The surface this binder covers on bacterial Endonuclease III, a DNA repair enzyme, is a patchwork of loops and helices, with exposed backbone and a few hydrophobic side chains among lysines and arginines.

The target's sequence: MQAQIVNKIFEIFSKNNPNPKTELIYKNDFTLLVAVILSAQATDISVNLATKSLFATYDTPEKILELGEEGLKKYIKSIGLFNSKAKNIIALCKILISNYQASVPNDFKALIKLPGVGRKTANVVLNCLFGMPTMAVDTHVFRVANRIGLAKGDTPEIVENELLQIIDTKWLTHAHHWLILHGRYICKARKPDCDICPIKEYCDYYFNLK

The starting design, a 64-residue minibinder: EQERFIRRAKRARREARRRLRAAGLKEEEAFLDDDDIDLNNADAEDREQYFQIIEAFLDEVLGR

Computed backbone of the complex, before any changes:
């Protein structure tokens, strides 16, 4: 896709939503990291329901350790894979206290070494907390990028790398959130709402429907 | 128990990929490739939930 067309797409996203944000609820750097870990193969709605009460009291690594693994499980029981996630979060809190002064590290390599933190979680955290121009690729971003023709790839990592090359750096801080919100609310998997899509005139998928 | 679960999980993911591809929804396979999830640490309750998560995802994207 030509760079001029890519810029027109992101101009439209920017005009419609100048400051896109995660729909996960959080209080600080640590609670965002925990919320993103909990969100793996889960919905933001289910995570927000569980963390509303958890984060009211237990919003630091030290407080989570005081709560303990069994206490944490009681708060997150409604979230899929909650036993593994609880184990990972307890272990993660110990590492943050021991190695990072109870703070979330601003470093991709440090983040992916934490229990329960893979490439997607690290990229989300770096973008949301530190404004880094990362591109986390979940199923929404993956679908949208391939359908529009912004990036064509068989894996999230290929799509991530292609999006980082084609999207002008001035858009990258927000691009993840524009793409994920577009995929969540407009360009849905089963029934994309192309009739209301503001970028349909630039979309390969829509063009091939005609 | 755990080894049987891992084998079942791999089969379930392969079947999910086949169904997505047959429906022209190959892009949705990204859900199945989540490196934030370590199934080797799953206990009995997590193991049951994992299959429910896959089926709920497929129901959403393929339609019931």
């Amino acid at each position: 896709m030509q760079a001029q067309i890519v810029n027109k797409i992101f101009e439209i996203f920017s005009k419609n939503n100048p400051n896109p944000k995660t729909e996960l609820i959080y209080k600080n750097d640590f609670t965002l990291l925990v919320a993103v870990i909990l969100s793996a193969q889960a919905t933001d709605i289910s995570v927000n329901l569980a963390t509303k009460s958890l984060f009211a009291t237990y919003d630091t690594p030290e407080k989570i350790l005081e709560l303990g693994e069994e206490g944490l499980k009681k708060y997150i029981k409604s979230i899929g894979l909650f036993n593994s996630k609880a184990k990972n979060i307890i272990a993660l809190c110990k590492i943050l206290i021991s190695n990072y002064q109870a703070s979330v590290p601003n470093d991709f390599k440090a983040l992916i070494k934490l229990p329960g933190v893979g490439r997607k979680t690290a990229n989300v955290v770096l973008n949301c907390l530190f404004g880094m121009p990362t591109m986390a690729v979940d199923t929404h971003v993956f679908r949208v990028a391939n359908r529009i023709g912004l990036a064509k790839g068989d894996t999230p990592e290929i799509v991530e790398n292609e999006l980082l090359q084609i999207i002008d750096t001035k858009w990258l801080t927000h691009a993840h959130h524009w793409l994920i919100l577009h995929g969540r609310y407009i360009c849905k998997a089963r029934k994309p709402d192309c009739d209301i899509c503001p970028i349909k005139e630039y979309c390969d998928y829509y063009f091939n429907l005609k | 128990e755990q080894e049987r679960f891992i084998r079942r999980a791999k089969r379930a993911r392969r079947e999910a990929r086949r169904r997505l591809r047959a429906a022209g929804l190959k892009e949705e396979e990204a859900f199945l490739d989540d490196d934030d999830i370590d199934l080797n640490n799953a206990d009995a309750e997590d193991r049951e939930q994992y299959f429910q998560i896959i089926e709920a995802f497929l129901d959403e994207v393929l339609g019931r």

Every structure here is a model, and every effect on binding comes from a computed score rather than an experiment. Each variant is built on the best design so far, the current lead, and compared with it.

The first variant combines E28D and D34S. E28, in the binder's second helix, forms a salt bridge with target R143, hydrogen-bonds to T139 and rests against A189, while D34, in the following loop, pairs with target K120. Predicted affinity is lower, and the model cannot place the binder reliably. Aspartate keeps the charge but may lack the reach, and serine cannot form a salt bridge.

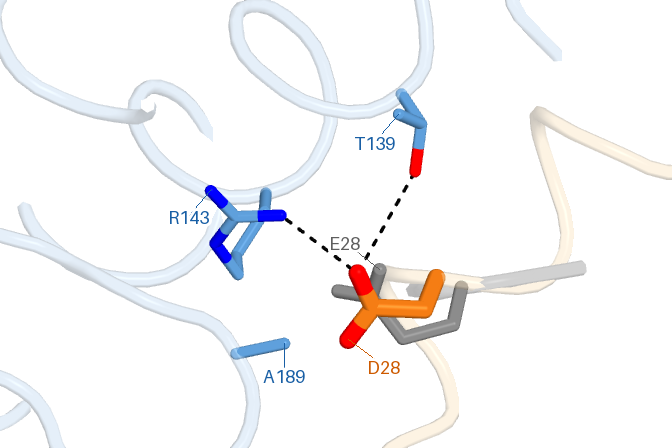
E28D beside target T139, R143 and A189, with the old side chain gray, the new one orange and target residues blue. These views use one predicted model apiece and draw its polar contacts as dashes; the text follows the consensus of the predictions, so the two can differ.

E28V takes away the same glutamate, and I37E replaces a loop isoleucine nestled against target A40, Q41 and L81. The pair is predicted to diminish binding sharply, with no trustworthy binding mode. Both swaps look mismatched, putting a hydrocarbon opposite an arginine and a charge against a largely nonpolar patch.

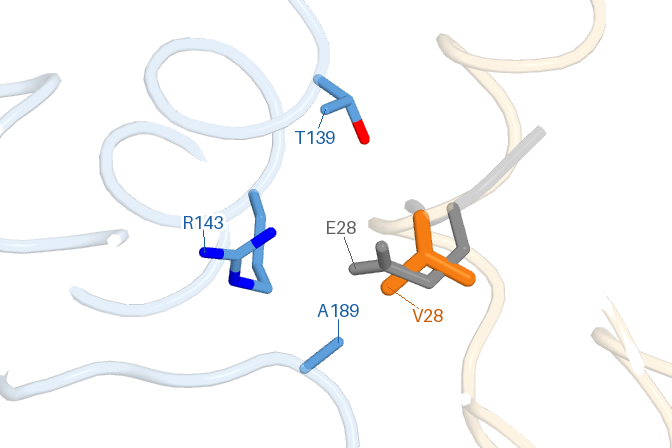
E28V with target T139, R143 and A189.

Next come L25A and D46A. Loop residue L25 only grazes target R147 and A189, whereas D46, in the third helix, lies against target L81 and hydrogen-bonds to both backbone and side chains of N83 and S84. Predicted affinity falls steeply, and the binder's position becomes uncertain. Losing the aspartate's network is the likelier cause, since alanine's methyl group cannot hydrogen-bond.

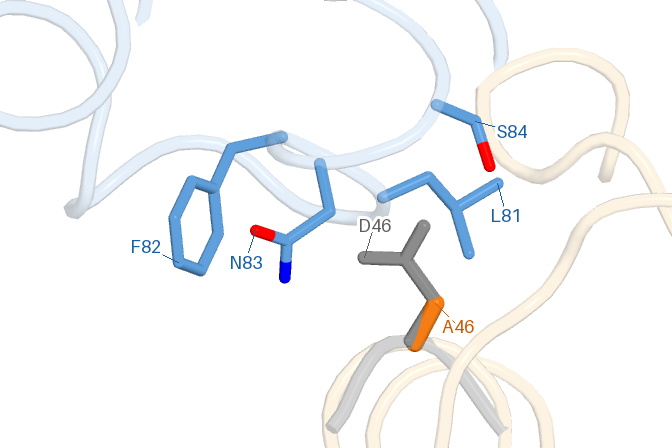
D46A overlaid on the earlier pose, with target L81, F82, N83 and S84.

E27M and E29R both fall in the second helix, where E27 lies against target F142, R143 and N146 and E29 has no lasting partner. Together they are predicted to boost binding, and this becomes the current lead. M27 keeps the same neighbors. R29 gains a salt bridge and a backbone hydrogen bond with target D154, while the binder's K26 lets go of that residue. Replacing an acid with a base near an aspartate plausibly helps, though methionine may contribute too.

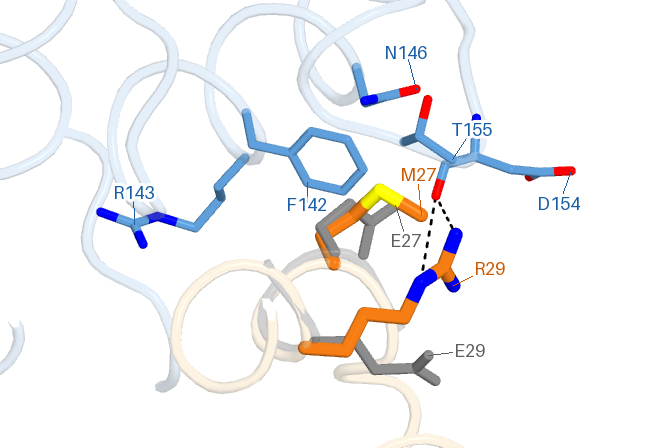
E27M and E29R with target F142, R143, N146 and D154.

R29Q alters that new partner of target D154, and A30Q enlarges an alanine tucked against target T139 and F142. The result is lower predicted affinity. Q30 extends to target P156, but Q29 finds no stable contact and M27 slips off target R143. The extra contact apparently does not make up for the lost charge pair.

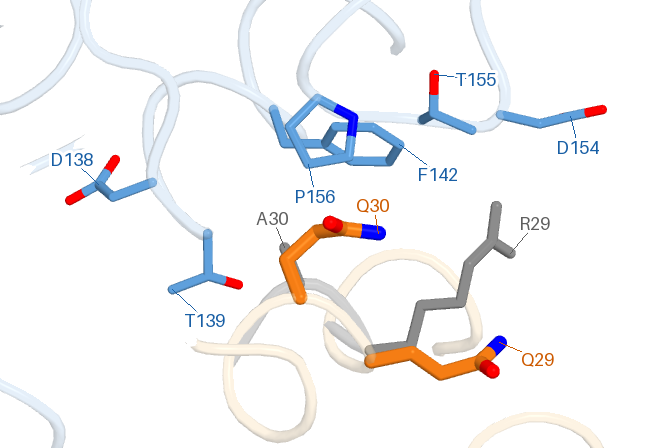
A30Q and R29Q with target T139, F142, D154 and P156.

Another variant joins E28Q, at the salt bridge to target R143, with I53H, where the third helix covers target G80 and L81. Predicted affinity is much lower, and no dependable pose emerges. Glutamine has glutamate's length without its charge, and histidine brings polarity to a nonpolar contact, so either could be responsible.

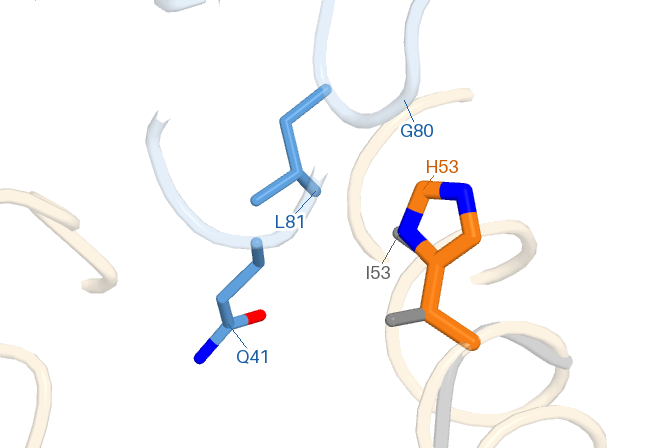
I53H with target Q41, G80 and L81.

R29I replaces the arginine holding target D154, while D43T changes a loop residue resting on target N83. This is predicted to diminish binding greatly, and the model settles on no clear arrangement. Isoleucine can supply neither the arginine's charge nor its hydrogen bond, although threonine's share of the loss is unknown.

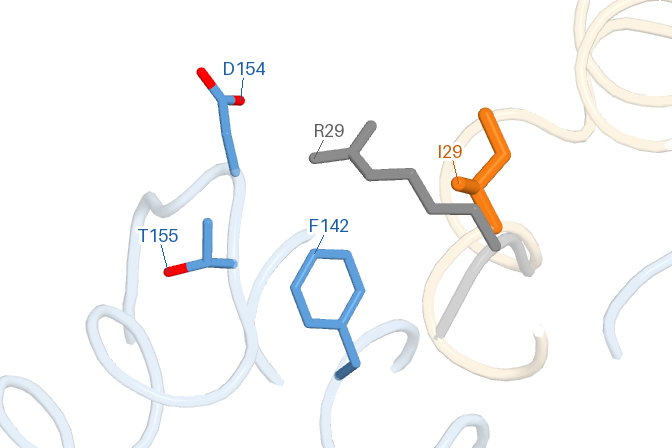
R29I with target F142, D154 and T155.

A42L and L62A change two residues at the fringe: A42, in the loop, brushes target S84, and L62, near the binder's end, brushes target R190. Predicted affinity rises, so both are carried forward. L42 reaches target L81, and the neighboring D43 gains contact and a backbone hydrogen bond with target S84, though E45 loses target F82 and N83. With A62 still marginal, the leucine-to-leucine contact is the more plausible source of the gain.

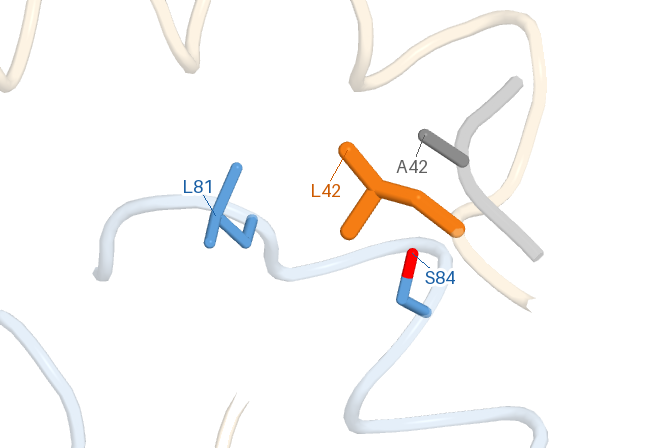
A42L with target L81 and S84.

F31N removes a second-helix ring that leans on target Q41, and D46W replaces the aspartate bonded to target N83 and S84. Predicted affinity drops heavily, leaving no credible pose. Tryptophan is probably too bulky for the aspartate's site and cannot accept its hydrogen bonds, while asparagine offers less packing surface than phenylalanine.

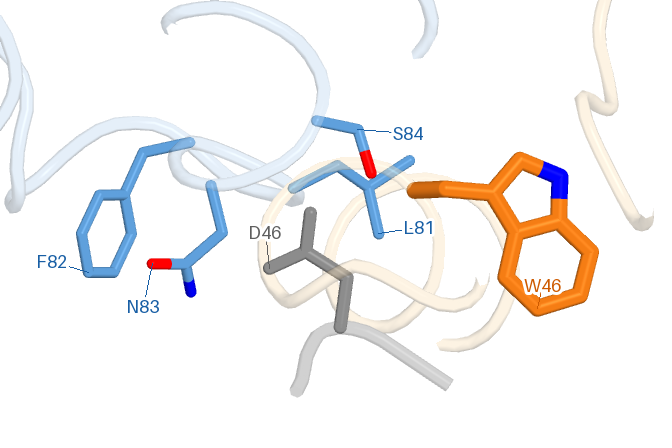
D46W overlaid on the earlier pose, with target L81, F82, N83 and S84.

E28F and R29I change adjacent charged residues, the partners of target R143 and D154 respectively. The predicted loss of binding is large. The binder shifts: F28 touches only target T139, I29 has no steady partner, and A30 leaves target T139 and F142. The two salt bridges may be what keeps this helix in register.

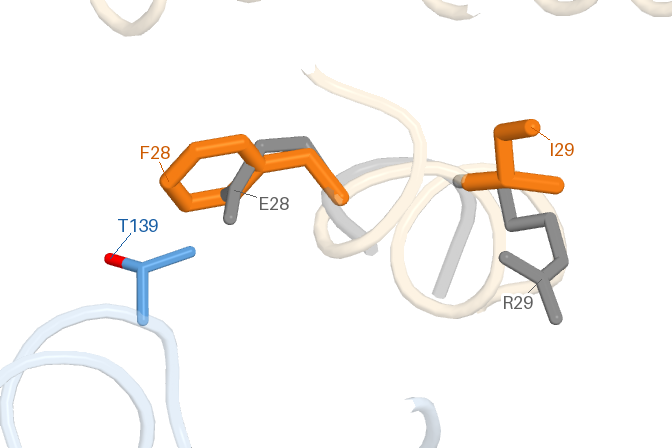
E28F and R29I near target T139, with the old binder overlaid on the new pose.

L25Q and D33N act on a loop leucine now lying against target A189 and a second-helix aspartate against target P156. Predicted affinity is essentially unchanged, and the current lead stays. Q25 hydrogen-bonds to the backbone of target A189, while N33 loses its contact. These edge positions may be tolerant, or the effects may cancel.

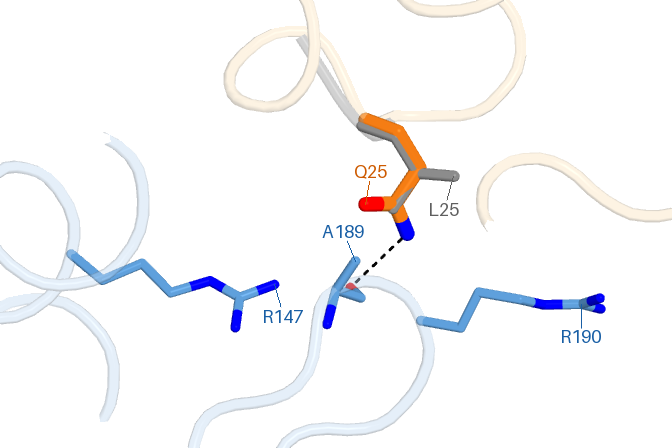
L25Q with target R147, A189 and R190.

E28S shortens the partner of target R143, and A30L enlarges the alanine facing target T139 and F142. Predicted affinity is far lower. L30 spreads onto target V137, D138 and P156 as well, but S28 has only a backbone hydrogen bond to target T139, and the distant L42 loses target L81. More packing here does not seem to compensate for the salt bridge, and the leucine's bulk may itself disturb the fit.

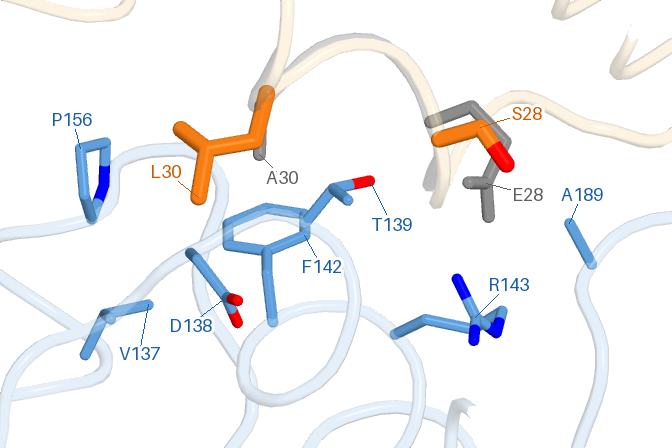
A30L and E28S with target V137, D138, T139, F142, R143 and P156.

I37F changes the isoleucine against target A40, Q41 and L81, and F57Q changes a third-helix residue that skims target T139. They are predicted to diminish binding substantially. Q57 hydrogen-bonds to target Q41, but F37 no longer reaches A40, and the binder's F31 comes away from Q41. A flat ring may fit this spot poorly, or F57 may have been supporting the binder's own fold.

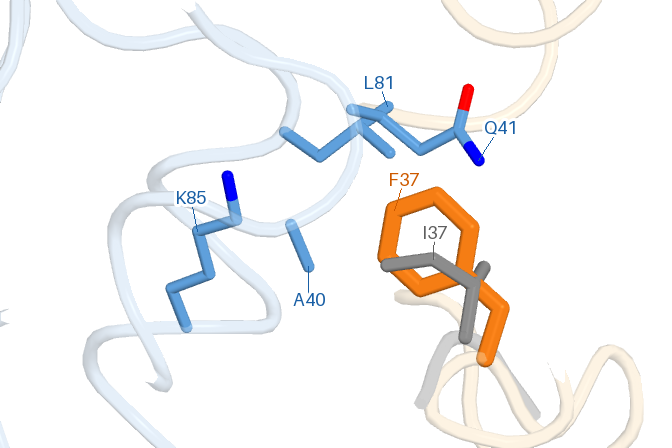
I37F with target A40, Q41, L81 and K85.

In the third helix, D46T replaces the partner of target N83 and S84, and Y50R replaces a tyrosine just within reach of target Q41 and L81. Predicted affinity plunges, and the docking is unreliable. Threonine's hydroxyl is probably a poor substitute for a carboxylate, and arginine adds positive charge near an already basic surface.

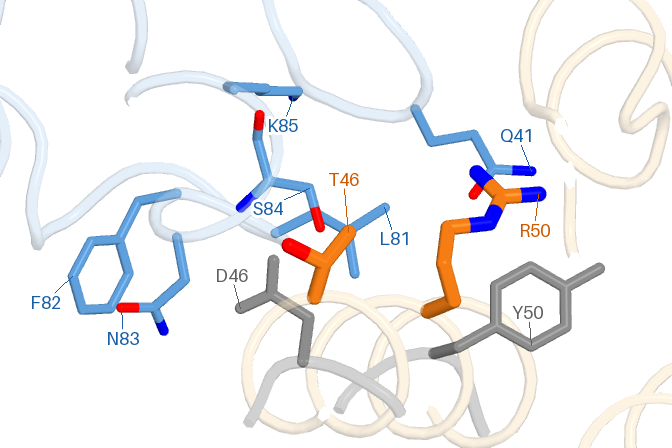
D46T and Y50R overlaid on the earlier pose, with target Q41, L81, N83 and S84.

Y50W revisits that tyrosine, alongside M27D at the methionine against target F142, R143 and N146. The combination is predicted to boost binding and becomes the current lead. W50 packs against target L81 and hydrogen-bonds to Q41, suggesting that the larger ring closes a gap. D27 keeps methionine's neighbors, and its charge may suit target R143, although no salt bridge appears.

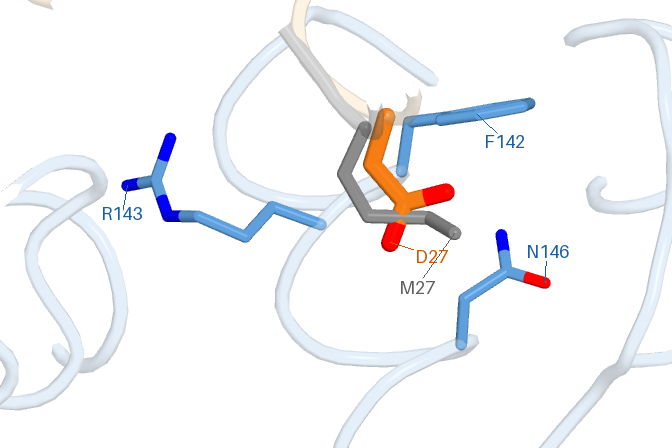
M27D with target F142, R143 and N146.

D27L changes the same position again, and D34A removes the loop acid paired with target K120. Predicted affinity is markedly lower. L27 retains the same neighbors and A34 touches target T155 and P156, but R29 loses its packing on target F142 and D154 and its backbone hydrogen bond to the latter. Since a nonpolar methionine was accommodated at 27, the missing K120 salt bridge is the stronger suspect.

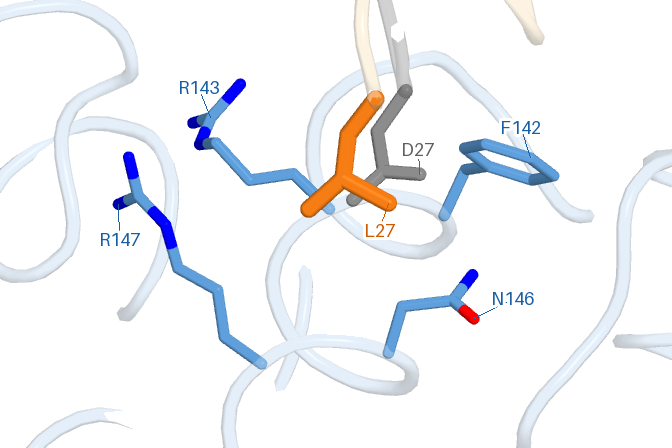
D27L with target F142, R143, N146 and R147.

D27S trims the residue against target F142, R143 and N146, while D36E lengthens a loop aspartate that pairs with target K120 and hydrogen-bonds to T121 and the G118 backbone. A large fall in predicted affinity follows. S27 has no lasting contact, E36 bonds to the backbone of target L81 instead, and R29 loses its salt bridge. The site around residue 36 seems to need the right length as well as the right charge.

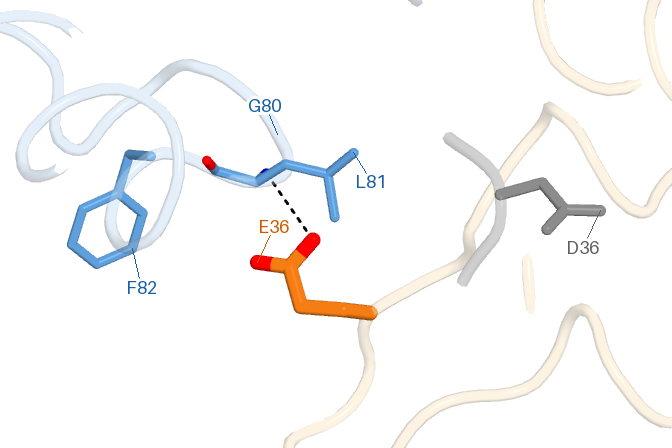
D36E with target G80, L81 and F82, with the old binder overlaid on the new pose.

D36W swaps that same aspartate for a large ring, and G63Q changes a glycine at the edge of target R190. This is predicted to diminish binding, so the current lead stands. W36 packs against the target's V36, A40, K120 and T121 but gives up the salt bridge and hydrogen bonds, while Q63 stays peripheral. Packing probably replaces only part of what the aspartate provided.

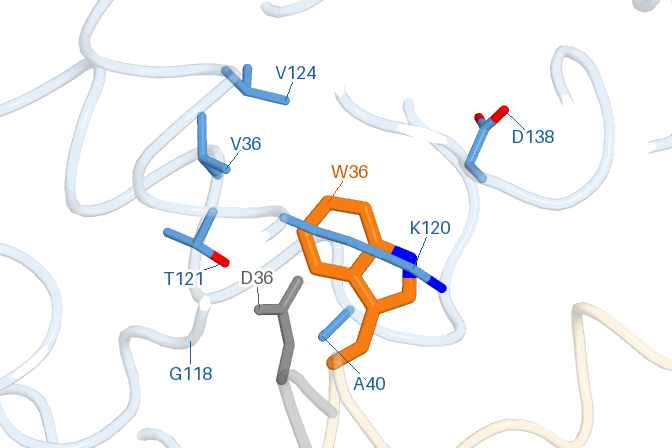
D36W with target V36, A40, G118, K120 and T121.

The best design overall carries E27D, E29R, A42L, Y50W and L62A, and its predicted affinity is far higher than the starting design's, with a confidently modelled interface.

Its sequence: EQERFIRRAKRARREARRRLRAAGLKDERAFLDDDDIDLNNLDAEDREQWFQIIEAFLDEVAGR

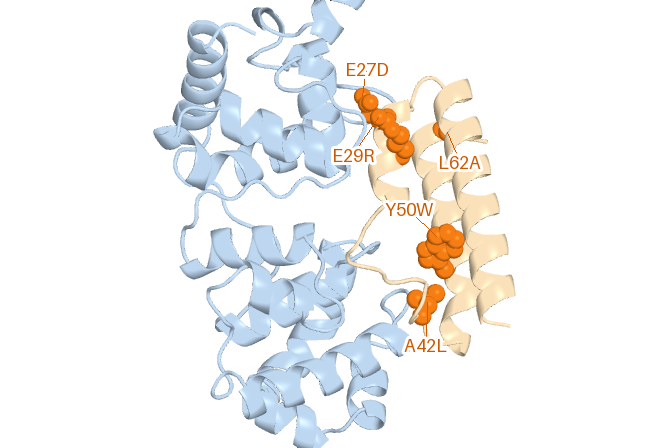
The final complex, with the target pale blue, the binder pale orange and side chains that differ from the start as orange spheres.

Because changes came in pairs, the lessons for single positions are inferences. The predictions favor acids placed precisely on this target: binder E28 opposite target R143, D34 and D36 at the loop and helix around target K120, and D46 at target N83 and S84. Every variant that replaces one of these has lower predicted affinity, even when the substitute is the other acid. The target's own acid, D154, is best met by arginine at binder position 29.

Around target L81, the predictions favor hydrophobic cover from binder I37, L42, W50 and I53, with W50 also bonding to target Q41 and F31 resting against it. Binder position 27 accommodates varied chemistry provided it reaches target F142, R143 and N146, and position 30 seems best left small. They argue against trading salt bridges or hydrogen-bond networks for bulk, and against putting charged or strongly polar side chains on the patch around target L81 in place of that cover.